Researcher: A glutamate on a helix of the flagellar protein FliT, our target, sits surrounded by nanobody side chains.

The target sequence is: MAAVFEQEWLERLPLPRRALLERVAELQTEIAEAAAGGDWVRTSELERQRAGKLHQLYRNLDSLSGEEGEALAEVTRRLIEEDRALVDRVARERDRLGVELGSLRRGQRAVDAYTRHAEG

The starting nanobody is: QVQLQESGGGLVQPGGSLRLSCAASGFTFSSVNSRWYRQAPGEEREFVAFISRNGSSINYADSVKGRFTISRDNGKNTLYLQMNSLKPEDTAVYFCVARMRLLTLSWGQGTQVTVSS

Predicted starting complex, target first:
Amino acid sequence: MAAVFEQEWLERLPLPRRALLERVAELQTEIAEAAAGGDWVRTSELERQRAGKLHQLYRNLDSLSGEEGEALAEVTRRLIEEDRALVDRVARERDRLGVELGSLRRGQRAVDAYTRHAEG
Amino acid sequence: QVQLQESGGGLVQPGGSLRLSCAASGFTFSSVNSRWYRQAPGEEREFVAFISRNGSSINYADSVKGRFTISRDNGKNTLYLQMNSLKPEDTAVYFCVARMRLLTLSWGQGTQVTVSS
């Protein structure tokens, strides 16, 4: 069911937009994998890449036919549904690790400031 | 029909090596990114390694970095995982995974790897 729906909408889109959608879908998977492994540096970098690709994807909408615009809207809705689940998962992991990392980073900043003051 | 068939699993002692293969058929293997995942008993499937369709981008889970090497031979429609310095915690069913659809991944049946004394 979902595979048939996805194929129909993708076939209506120009090749450059299909390529951008494919990159976005891959990035969403990579983000989930990086977050599950706790690689927050990579997670943040991948999120920036996804944002850039999404910006490109929605550029020049006036160039699309009504049928192409409808197709993009439907695939976008599905991407948003997947993105919500991803954002929720990443947010939960960041909140858990962020509380721990934030405390460590505040402590490290205090030590660095103290050390610099003592040296100088 | 799209198929991903893993092979090369087995029983090996800690410190040993295995090479997994995944034969792809029914689609253009060189047009898709691929992964290895694994699942230990009672656990969720876990990402192991990623390789882009042209081999230019590779990424590993931290738990396997330096020990495992993912590669592909697009001329033979085959994905590989070379596993060295195996540990008991690497015991799992290993799955070949390919993105053949925009929003879903296609999975092989898996091959068992058991690392035991």

How do they meet?

Modeller: All structures and outcomes here come from a prediction model rather than measurement, so real binding may differ. Numbering each chain sequentially, that glutamate is Glu26. The binder's Arg35 and Arg99 form salt bridges with it, while its Asn33 and Phe50 rest against it. Arg35 also pairs with target Glu33. In CDR3, Leu102 lies against target Leu10, Leu21, Glu22 and Ala25.

Researcher: The first trial combines R99I and L105K in CDR3. What happens?

Modeller: Predicted binding is greatly reduced. Arg99 pairs with target Glu26 and hydrogen-bonds to Thr29, which the binder's Leu105 only grazes. The variant cannot be placed reliably. Losing the salt bridge may matter, but this trial cannot separate the edits.

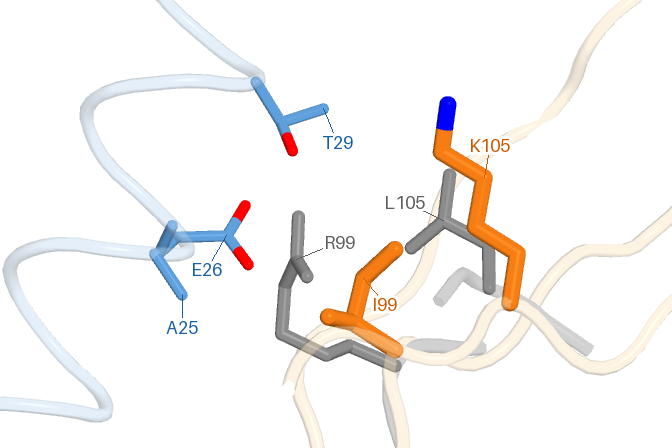
R99I and L105K are overlaid on the earlier pose, with old side chains gray, new ones orange, and target Ala25, Glu26 and Thr29 blue. Throughout, dashed lines are the polar contacts of just the one model drawn; the discussion ignores those that don't recur across predictions.

Researcher: What about N33L, R35Y and L102E together?

Modeller: That is expected to be a much weaker binder, with no dependable pose. The CDR1 edits remove polar groups beside target Glu26, while Glu102 brings negative charge to a partly greasy, partly acidic patch. Any of these could contribute.

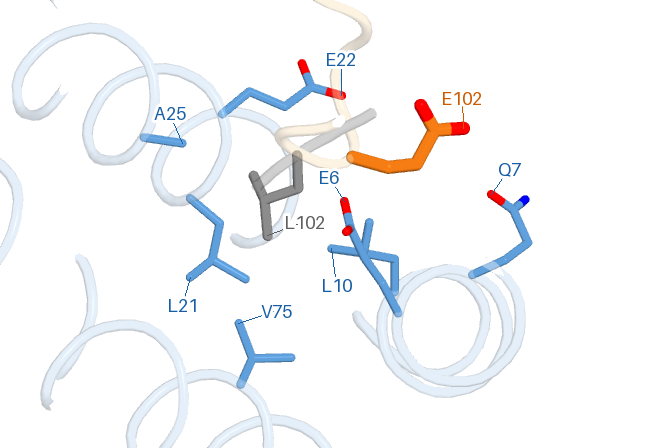
L102E is overlaid near target Glu6, Leu10, Leu21 and Glu22.

Researcher: And R99Y alone?

Modeller: It is predicted to be strongly deleterious, leaving the binder's placement uncertain. Tyrosine can hydrogen-bond but cannot replace the salt bridge to target Glu26, which suggests that charge matters here.

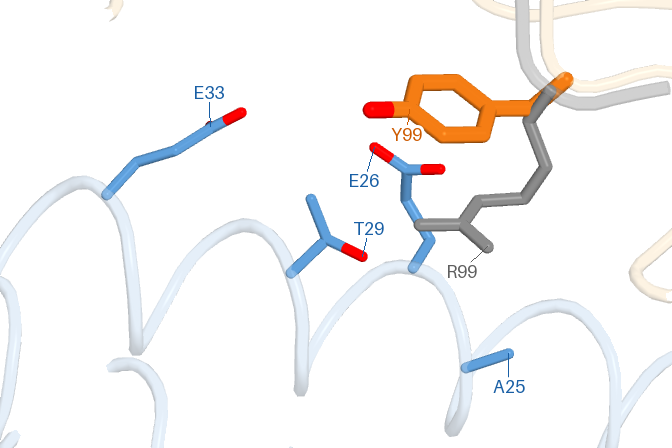
R99Y is overlaid near target Glu26 and Thr29.

Researcher: What does F29L do in CDR1?

Modeller: Predicted binding is essentially unchanged. Neither side chain makes lasting contact with FliT, and the edit is not kept.

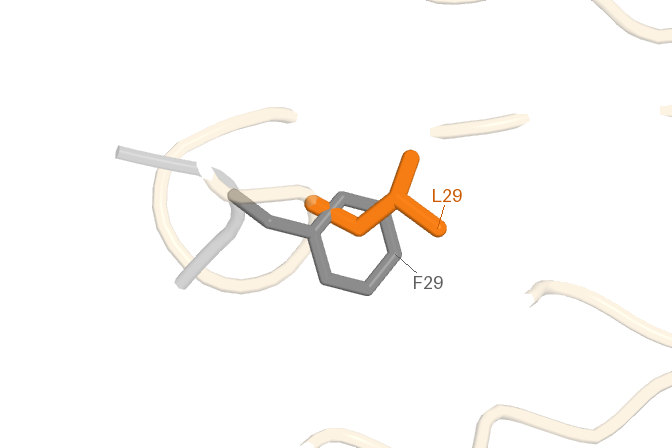
F29L is shown with no target residue close enough to draw.

Researcher: How does R35Q fare with L102M?

Modeller: Predicted binding is sharply reduced, and no clear pose emerges. Methionine stays hydrophobic, whereas glutamine gives up the charge that pairs with target Glu26 and Glu33. That makes R35Q a plausible cause, though it is not isolated.

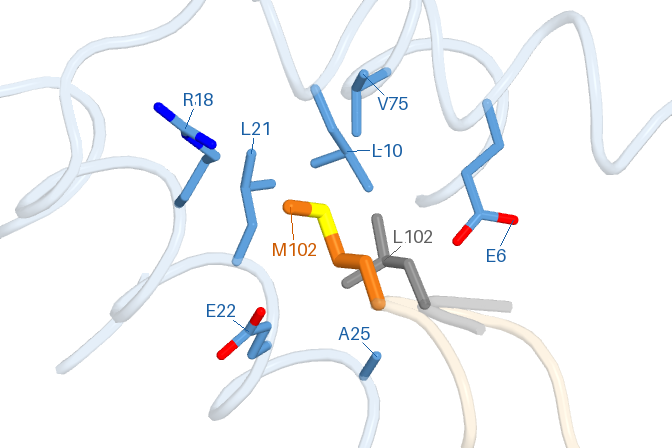
L102M is overlaid near target Leu10, Leu21 and Glu22.

Researcher: What about R99I by itself?

Modeller: This variant is expected to be a far weaker binder. It has no reliable placement even without L105K, probably because isoleucine offers neither the salt bridge to target Glu26 nor the hydrogen bond to Thr29. The starting design remains the current lead.

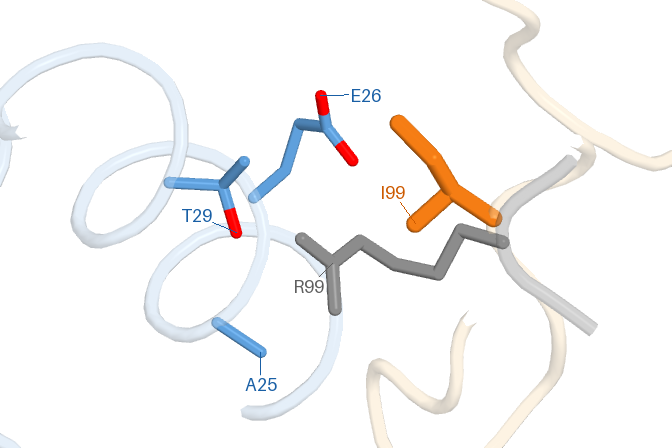
R99I is overlaid near target Ala25, Glu26 and Thr29.

Researcher: What does N33K do in CDR1?

Modeller: Predicted binding is improved, and this becomes the current lead. Lysine keeps asparagine's contact with target Glu26 and adds a salt bridge to Glu30, so its length and charge appear to suit this acidic helix. The pose shifts, bringing framework Asn59 to the backbone of target Glu33, and framework Asp62 to target Ala36 and Gly37. Some contacts go, including Leu102's backbone hydrogen bond to target Glu6.

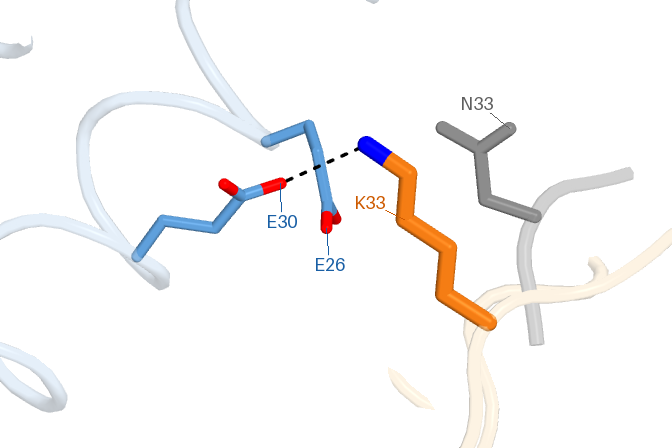
N33K is shown with target Glu26 and Glu30.

Researcher: The next trial combines R35N, F50R and L102Y. How does it compare?

Modeller: The combination is predicted to be highly deleterious. It removes Arg35's salt bridges and replaces both Phe50, now against target Glu30, and Leu102, against target Leu10 and Glu22. The new contacts are uncertain, and no single edit can be blamed.

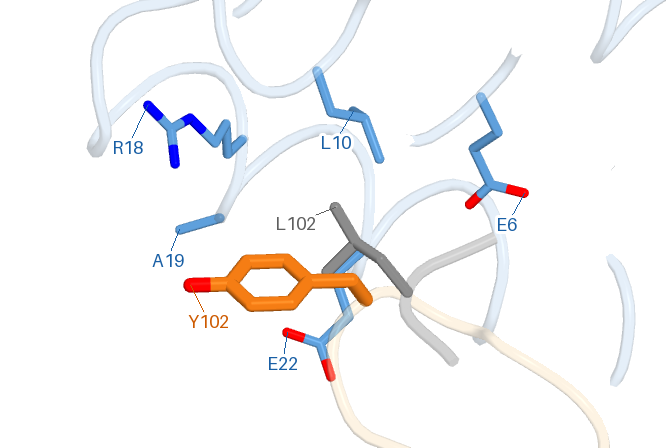
L102Y is overlaid near target Leu10, Arg18 and Glu22.

Researcher: And F50L in CDR2?

Modeller: It is predicted to be neutral. Leucine touches target Glu30 as phenylalanine does, so the ring seems dispensable. Lys33 loses its packing against target Glu26, and Asn59 its hydrogen bond. The current lead stays.

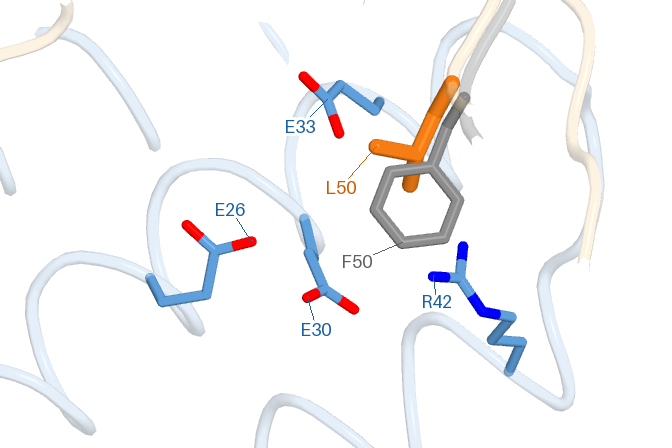
F50L is shown with target Glu30, Glu33 and Arg42.

Researcher: What happens with R35L?

Modeller: Predicted binding is greatly reduced, with no trustworthy pose. This isolates position 35. Leucine cannot pair with target Glu26 or Glu33, and that lost charge fits every other replacement tried here.

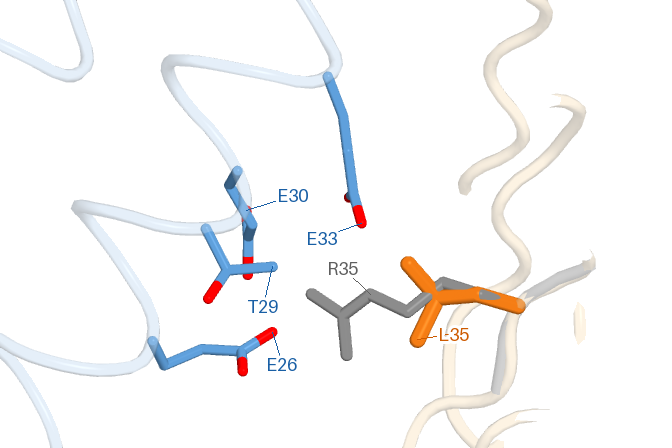
R35L is overlaid near target Glu26 and Glu33.

Researcher: How about F50L together with M100L?

Modeller: This is expected to be a stronger binder, and both edits enter the current lead. Leu50 still touches target Glu30, and framework Tyr37 regains its packing against target Glu33. Since F50L alone is neutral, M100L seems to supply the gain, alone or with Leu50. Neither residue at CDR3 position 100 steadily touches FliT, so direct contacts do not explain it.

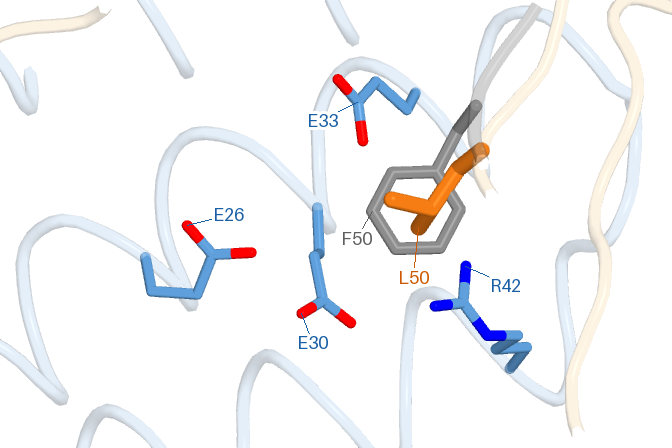
F50L is shown with target Glu26, Glu30 and Glu33.

Researcher: What comes of S56D, L102P and L103R?

Modeller: Predicted binding is improved, and all three are carried forward. Arg103 keeps leucine's contacts with target Leu10 and Leu21, adding salt bridges to Glu6 and Glu82 and a hydrogen bond to Leu21's backbone. The binder's Pro102 stays against target Leu10 and Glu22 but lacks the contact with Arg18. Position 56 in CDR2 makes no stable contact before or after. This trial alone cannot divide the credit.

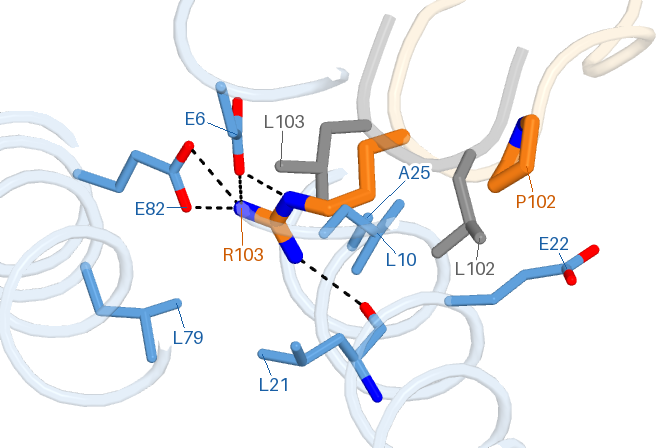
L102P and L103R are shown with target Glu6, Leu10, Leu21, Glu22 and Glu82.

Researcher: And L50K?

Modeller: It is predicted to be severely deleterious, and the binder's position becomes unclear. Leu50 lies against target Glu30, so lysine might look suitable, and the contacts do not explain the result. Perhaps another positive charge crowds the binder's Lys33 and Arg35, or this spot needs hydrophobic packing.

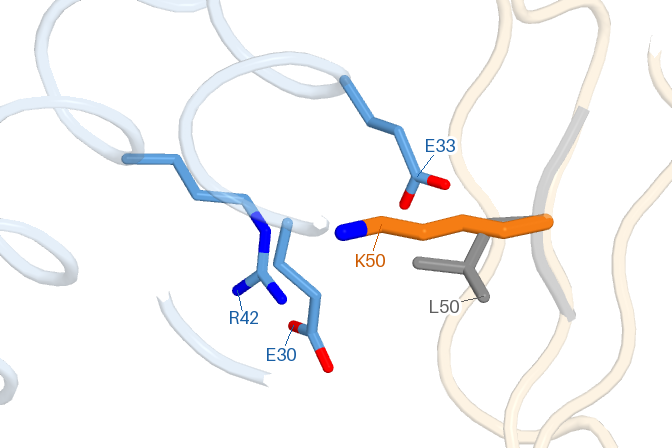
L50K is overlaid near target Glu30, Glu33 and Arg42.

Researcher: What does the reversal R103L do?

Modeller: Predicted binding is reduced. Leucine still touches target Glu6, Leu10 and Leu21, and its backbone hydrogen-bonds to Glu6, but the salt bridges disappear. Arginine probably suits this mixed patch by offering both a hydrocarbon stem and a charged tip.

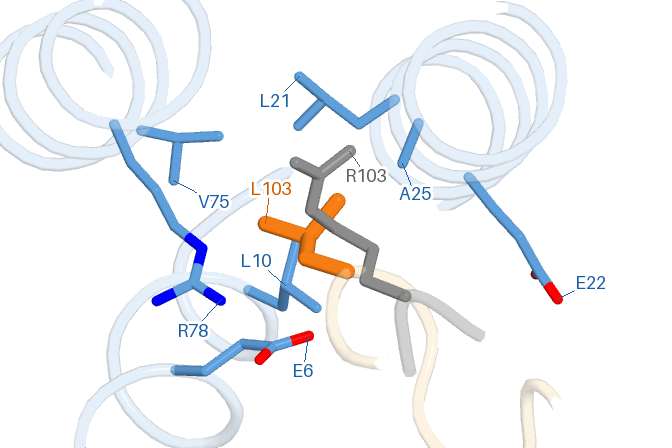
R103L is shown with target Glu6, Leu10 and Leu21.

Researcher: How about R99K with R103E?

Modeller: That is expected to be a much weaker binder, without a reliable pose. Lys99 keeps the charge but may not reproduce arginine's hydrogen bonds to target Ala25 and Thr29. The binder's Glu103 would likely repel target Glu6 and Glu82. Their separate effects are unknown.

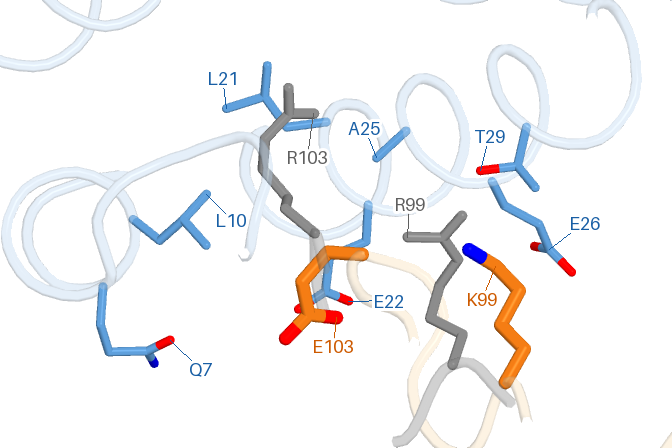
R99K and R103E are shown with target Leu10, Leu21, Glu26 and Thr29.

Researcher: What about the reversal P102L?

Modeller: Predicted binding is greatly reduced, even though leucine adds contacts with target Leu21 and Ala25. The pose shifts, framework Asp62 and Lys65 lose their hold around target Ala36 and Gly37, and the binder's Arg103 approaches the like-charged target Arg78. Proline may hold CDR3 in a more suitable shape.

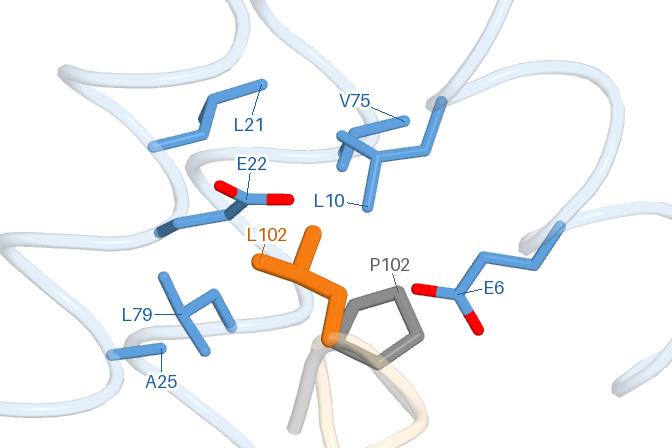
P102L is shown in the new pose with target Leu10, Leu21, Glu22 and Ala25.

Researcher: And P102L combined with R103L?

Modeller: Together they are predicted to be strongly deleterious, so the current lead stands. Leu102 touches target Leu10 and Glu22 as proline does, but position 103 loses its salt bridges and Arg99 loses packing against target Glu26. The binder's Asp56 remains, so it apparently cannot sustain the earlier gain alone.

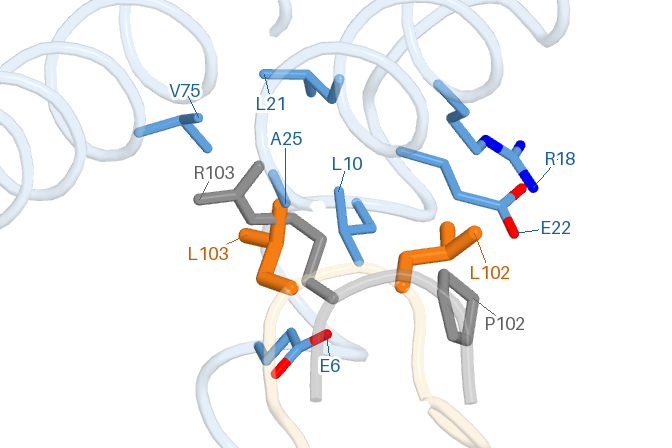
P102L and R103L are shown with target Glu6, Leu10, Leu21 and Glu22.

Researcher: Which design is best overall?

Modeller: The one carrying N33K, F50L, S56D, M100L, L102P and L103R, which is expected to be a far stronger binder than the start.

Its sequence is: QVQLQESGGGLVQPGGSLRLSCAASGFTFSSVKSRWYRQAPGEEREFVALISRNGDSINYADSVKGRFTISRDNGKNTLYLQMNSLKPEDTAVYFCVARLRPRTLSWGQGTQVTVSS

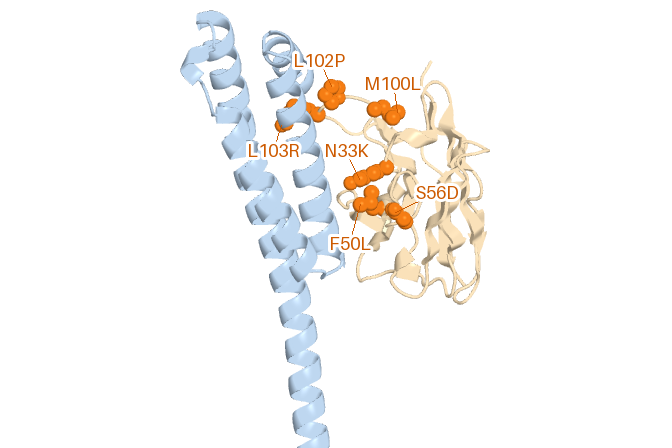
The final complex shows the target in pale blue and the binder in pale orange, with side chains changed from the start as orange spheres.

Researcher: So what does FliT want from a binder?

Modeller: The predictions favor long, positive side chains facing its glutamates: Lys33 for target Glu26 and Glu30, Arg35 for target Glu26 and Glu33, Arg99 for target Glu26, and Arg103 for target Glu6 and Glu82. They also favor a hydrophobic residue at binder position 50, leucine at 100 alongside Leu50, and proline at 102. Framework Tyr37 and Phe47 meet target Glu33, while framework Asp62 and Lys65 hold the backbone at target Ala36 and Gly37, though no trial tests these positions.

The predictions argue against removing the arginine at 35, 99 or 103, or returning Pro102 to leucine despite the extra contacts. They also disfavor lysine at 50, so even on this acidic surface, added positive charge appears to help only in particular places.